Binder substitutions against a DUF1653 domain protein

The target is a DUF1653 domain-containing protein from unclassified Caudoviricetes.

Target sequence: MTCDYRDYTNYPHRVGDVYRLGESEDAWYYILAMVEGDPVNDDWLKYALISLNGGNRWVEPITLDRDSERPCDALSEEEFSALVGHEEREAFVKVPGKLYFSPLH

Starting minibinder: PYFAALDSPDDSITVYLRDVDGNLRRLEAVLDPDNPDFIVFRDPDTGELFRVGVVVDGEIIYLNQ

Computed backbone of the complex, before any changes:
Amino acid sequence: MTCDYRDYTNYPHRVGDVYRLGESEDAWYYILAMVEGDPVNDDWLKYALISLNGGNRWVEPITLDRDSERPCDALSEEEFSALVGHEEREAFVKVPGKLYFSPLH
Amino acid sequence: PYFAALDSPDDSITVYLRDVDGNLRRLEAVLDPDNPDFIVFRDPDTGELFRVGVVVDGEIIYLNQ
């Protein structure tokens, strides 16, 4: 799989970034992911927020056209706002940590 | 704009996440077989399941607990 363009200056929302909704022990955590499709061959890219602790619950994906002059694994501020909803954007706070994968067994 | 993405234990959705080395990695989102209200990620080549945590301020917070 290839995402050839690597300039992220205007694309601060990277695939793998984690967002918190809410405060303290009641917070919901979401990860930004590319979903479905074939990022190498398809002329569209689909992005979703996947709940990490809210069970089987996602923010509805958005679909964008492939553009060779932007990174395929990140969203601009406006695109991220469209994903979560412009009125809800302020509630999603990026967590400044790194994603860690741990084997289940 | 929230929705339930997976309907049964046999469903999976291909996802692309960034691994620890910074590369996009193809995984499958599936229901946790031991805790089916939650999503875990499966490596499609090995079948291995992963839980996800976040490292913040030197502390690991496991989000699927």

Every structure and binding effect here comes from computation, and none has been measured.

We begin with Phe38Asp, in a binder loop, and Ile39Val, in its third strand. This variant is predicted to bind more tightly and becomes the best design so far. Phe38 lies against the target's Asn53, which aspartate only grazes. But where Ile39 hardly meets the target, valine makes a backbone hydrogen bond with its Leu52. A closer backbone fit may be the reason, though we cannot separate the two substitutions.

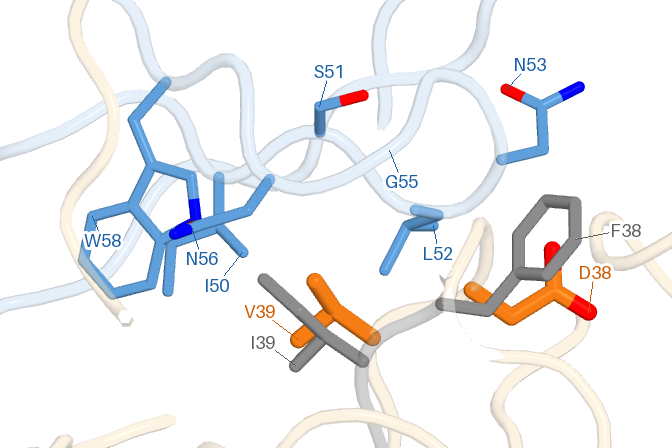
Ile39Val and Phe38Asp near target Leu52 and Asn53, with old side chains gray, new ones orange and target residues blue. Throughout, dashed lines are the polar contacts of just the one model drawn; the description keeps to bonds found in a majority of the models.

Next come Phe41Tyr and Leu49Pro, in the third and fourth strands, and the prediction is weaker binding than the best design so far. Tyrosine shifts from the target's Leu52 to Ile50. Leu49 has both a backbone hydrogen bond and a side-chain contact with target Leu104, and proline gives these up to touch His105. Proline has no amide hydrogen to donate, so it probably suits this pairing poorly.

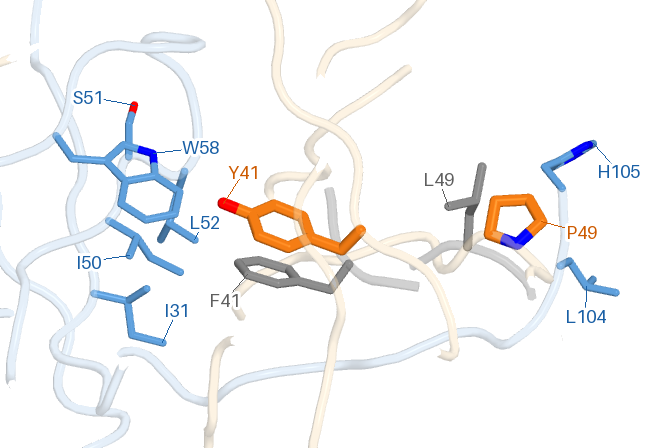
Leu49Pro and Phe41Tyr, with target Ile50, Leu52, Leu104 and His105.

With Val56Asn alone, in the fourth strand, the binder is predicted to bind more tightly, and we keep the change. Valine only brushes the target's Pro96 and Gly97, while asparagine settles against both, and the binder's Val54 also reaches Gly97. A compact side chain without valine's early branch may fit this target loop better.

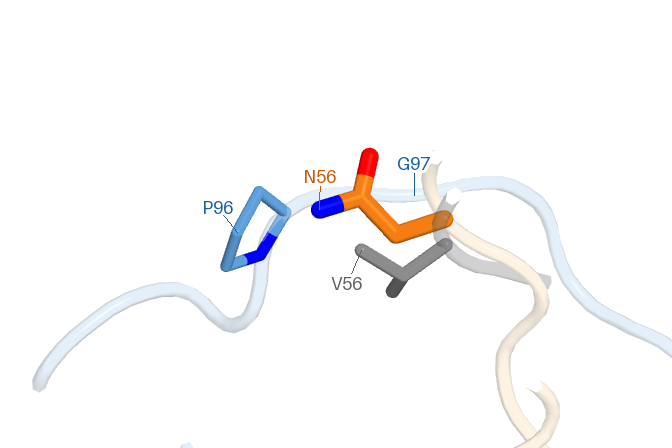
Val56Asn beside target Pro96 and Gly97.

Now take Tyr16Glu, in the first strand, with Asn56Asp. The pair is predicted to bind more weakly, so we leave it. Tyr16 rests on the target's Met34 and Pro39 and hydrogen-bonds to the backbone of Gly37. Glutamate retains only the backbone pairing with Met34, and brings negative charge to an acidic stretch of the target. Asp56 keeps asparagine's contacts, so the lost ring is the likelier cause.

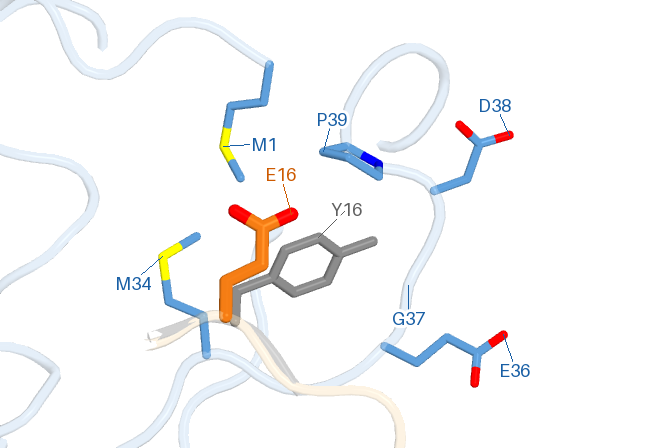
Tyr16Glu, with target Met34, Gly37 and Pro39.

Ala5Ile, in the opening loop, together with Val39Lys leaves predicted binding about the same, and neither is carried forward. Isoleucine trades the target's Asn56 and Trp58 for Tyr30 and Arg57. Lysine preserves the backbone bond to target Leu52 and adds hydrogen bonds to the backbones of Ser51 and Gly55. Meanwhile the binder's Pro1 and Tyr2 lose contacts, so gains and losses may cancel.

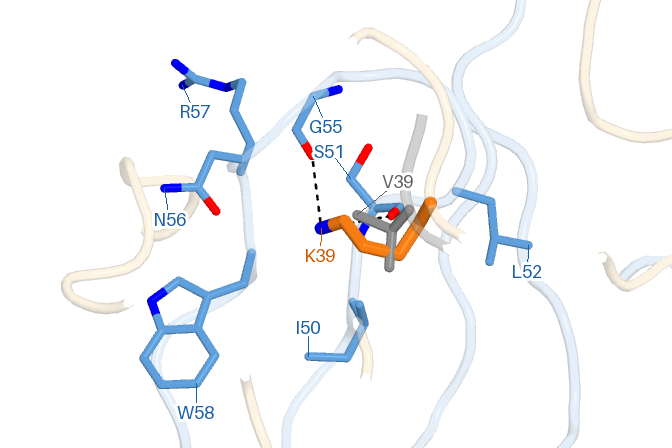
Val39Lys, with target Ser51, Leu52 and Gly55.

What about Val52Ser, in the fourth strand, with Asn64Asp, in the tail? This variant is expected to bind more weakly. The binder's Val52 nestles among the target's Leu52, Leu99 and Phe101, and serine reaches only Phe101. Asp64 also lets go of target Asn53. A small polar group probably fills that oily site badly, though either substitution could contribute.

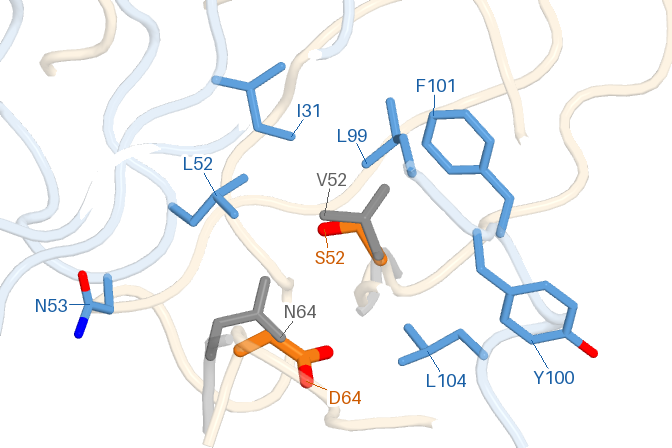
Val52Ser and Asn64Asp, with target Leu52, Asn53, Leu99 and Phe101.

Pro1Arg, at the amino terminus, and Leu17Asn, in the first strand, give a design predicted to bind more weakly. Arginine keeps proline's backbone bond to target Glu60. Leu17 sits against the target's Ile31, Ala33 and Phe101, whereas asparagine turns to Val15 and hydrogen-bonds to the backbones of Gly16 and Leu32. Those bonds apparently do not repay the lost hydrophobic contact.

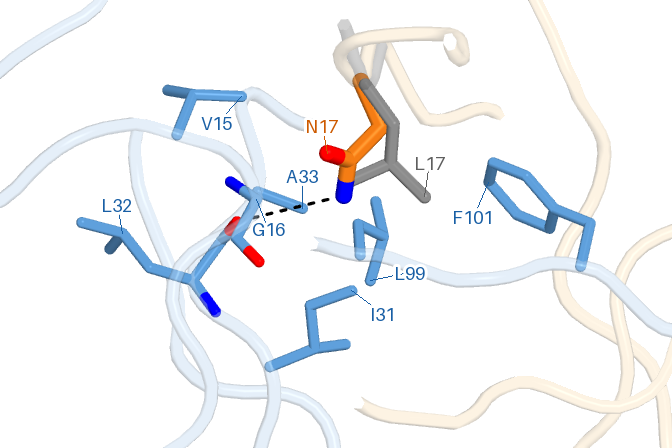
Leu17Asn, with target Gly16, Ile31, Leu32, Ala33 and Phe101.

For Leu24Ala, in the second strand, combined with Asn56Leu, the modelled binding is weaker. Leu24 touches the target's Met1 and Met34, and alanine is too short to hold either. Leu56 still lies against target Pro96 and Gly97. The shortened side chain could explain the result, but the binder's Tyr16, Ala29 and Val52 lose contacts too.

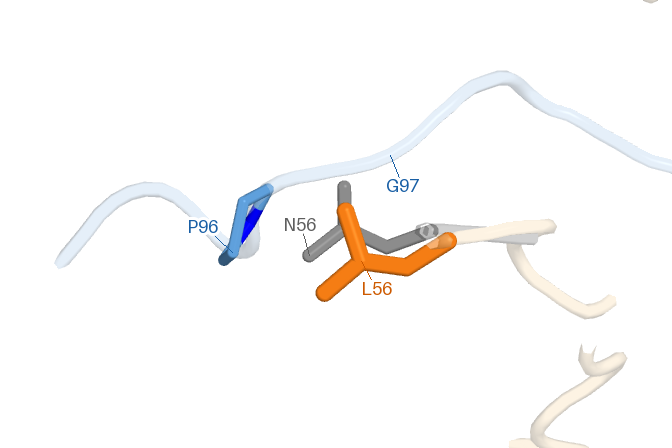
Asn56Leu beside target Pro96 and Gly97.

We turn to Arg51Gln and Gly53Tyr, both in the fourth strand. Together they are predicted to bind more tightly, giving a new best design so far. Glutamine does what arginine does, pairing its backbone with the target's Ser102 and touching Leu104. Tyrosine keeps glycine's backbone bond to target Tyr100 and lays a ring against Tyr100 and Ser102. That added surface is a plausible explanation, although this variant cannot assign the credit.

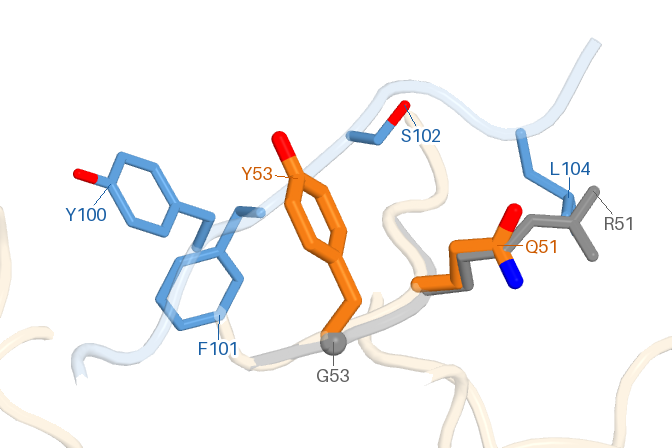
Arg51Gln and Gly53Tyr, with target Tyr100, Ser102 and Leu104.

A single substitution near the binder's end, Leu63Val, is predicted to weaken binding. Leucine reaches the target's Val18, Tyr29 and Leu52, while valine, one carbon shorter, finds no lasting partner. The binder's Asn64 and Gln65 also lose contacts, which suggests that this leucine anchors the tail.

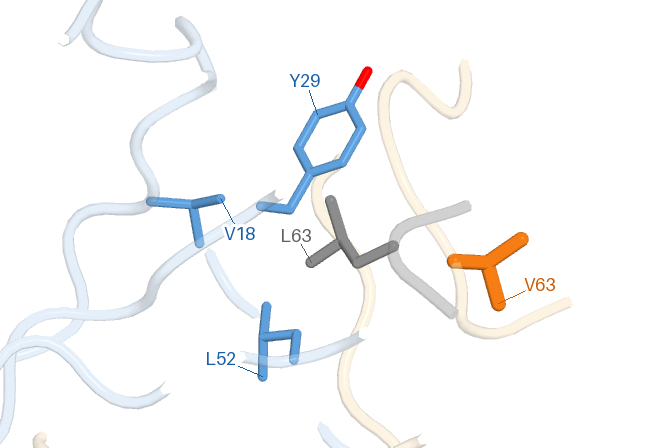
Leu63Val, with target Val18, Tyr29 and Leu52.

Combine Tyr53Gly with Asn56Gln, and the binder is expected to bind more weakly. Glycine keeps the backbone bond to target Tyr100 but loses the ring's contacts. Glutamine gains a hydrogen bond to the backbone of target Pro96 and leaves Gly97. The binder's Ile60 and Tyr62 now meet target Tyr100 and Ser102, seemingly without making up the loss.

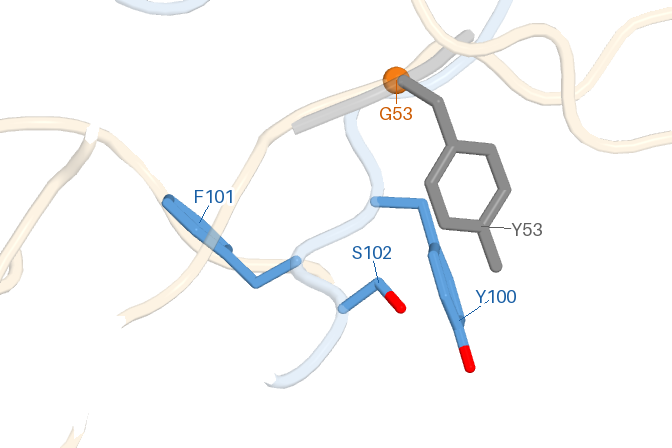
Tyr53Gly, with target Tyr100 and Ser102.

Tyr2His, in the opening loop, and Thr14Ile, in the first strand, make little difference to predicted binding and are not kept. Histidine gives up tyrosine's contact with the target's Val59 and just skims Glu60. Isoleucine retains the backbone bond to target Glu36 and adds a side-chain contact there. The effects may be minor, or may offset each other.

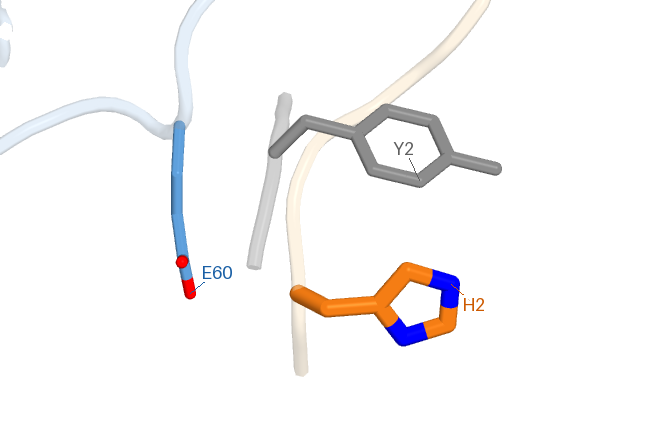
Tyr2His near target Glu60, with the old binder laid onto the new pose.

Then we have Leu24Tyr with Val52Arg, a variant predicted to bind far more weakly. Tyrosine leaves the target's Met34 for Asp73. Arginine touches target Ile31 and Leu99 but loses valine's contacts with Leu52 and Phe101, and the binder's tail loosens as well. Placing a long, charged side chain among hydrophobic residues is probably costly, though position 24 may share the blame.

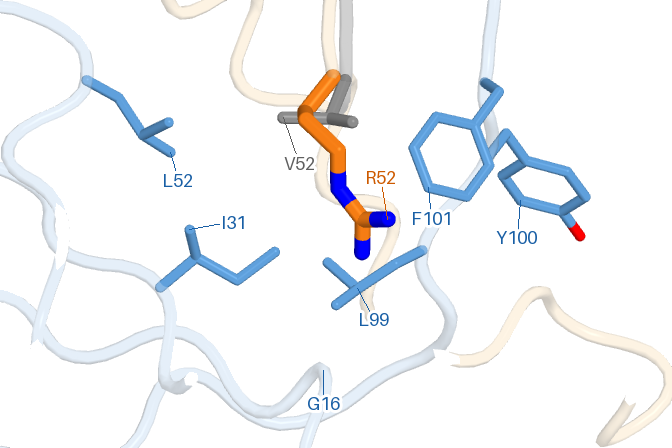
Val52Arg, with target Ile31, Leu52, Leu99 and Phe101.

With Tyr53His by itself, predicted binding is essentially unchanged, so tyrosine stays. Histidine keeps the backbone bond and the ring contact with target Tyr100, and hydrogen-bonds to Ser102 where tyrosine leans on it. Either ring seems to serve.

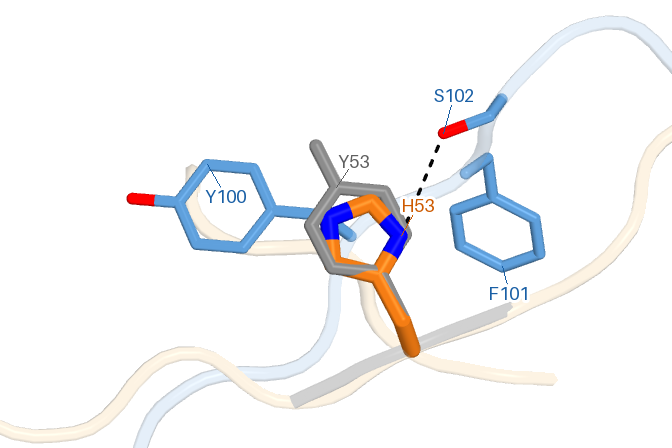
Tyr53His, with target Tyr100 and Ser102.

Now consider Tyr53Gly on its own, which is predicted to bind more weakly. The backbone bond to target Tyr100 survives, but the side-chain contacts with Tyr100 and Ser102 vanish. Because the binder's Gln51 is still present, this isolates position 53 and supports the idea that its ring contributes to the earlier gain.

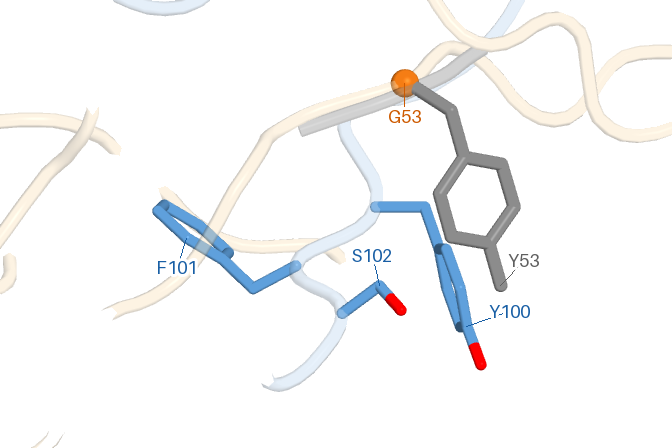
Tyr53Gly as a lone substitution, with target Tyr100 and Ser102.

Tyr2Lys and Gln65Tyr, at opposite ends of the binder, yield weaker predicted binding. Lysine still touches the target's Val59 and adds a hydrogen bond to the backbone of Val84. Tyr65, however, loses glutamine's contact with target Asn53, and the binder's Asn64 loses its bond to the backbone of target Leu52. The trouble may lie in the tail.

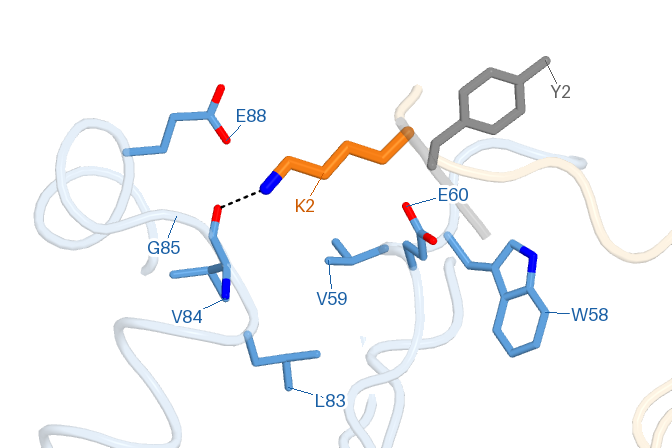
Tyr2Lys, with target Val59 and Val84.

The best design overall carries Phe38Asp, Ile39Val, Arg51Gln, Gly53Tyr and Val56Asn. It is predicted to bind far more tightly than the starting design, and its modelled interface is a confident one.

Final minibinder: PYFAALDSPDDSITVYLRDVDGNLRRLEAVLDPDNPDDVVFRDPDTGELFQVYVVNDGEIIYLNQ

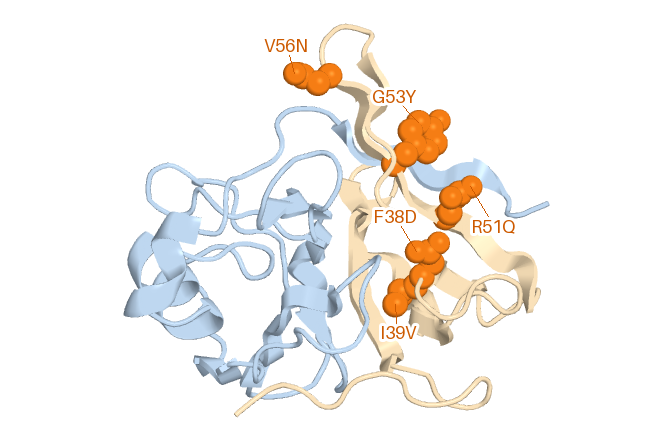
The final complex, with the target pale blue, the binder pale orange and side chains that differ from the start as orange spheres.

So what does this target want? The predictions favor backbone pairing, with binder residues 49, 51, 53 and 55 running along target Leu104 to Lys98, residues 14 and 16 meeting target Glu36 and Met34, and residue 39 meeting target Leu52. On that framework they favor a tyrosine or histidine ring at binder position 53, asparagine over valine at 56, and leucine's reach at 63.

Less certainly, since the evidence comes from paired substitutions, they favor Asp38 with Val39, and keeping the binder's Tyr16 and hydrophobic Leu17, Leu24 and Val52. They argue against proline in the paired strand, polar or charged groups at 17 and 52, and trimming side chains that cover the target. Extra hydrogen bonds alone do not reliably improve predicted binding.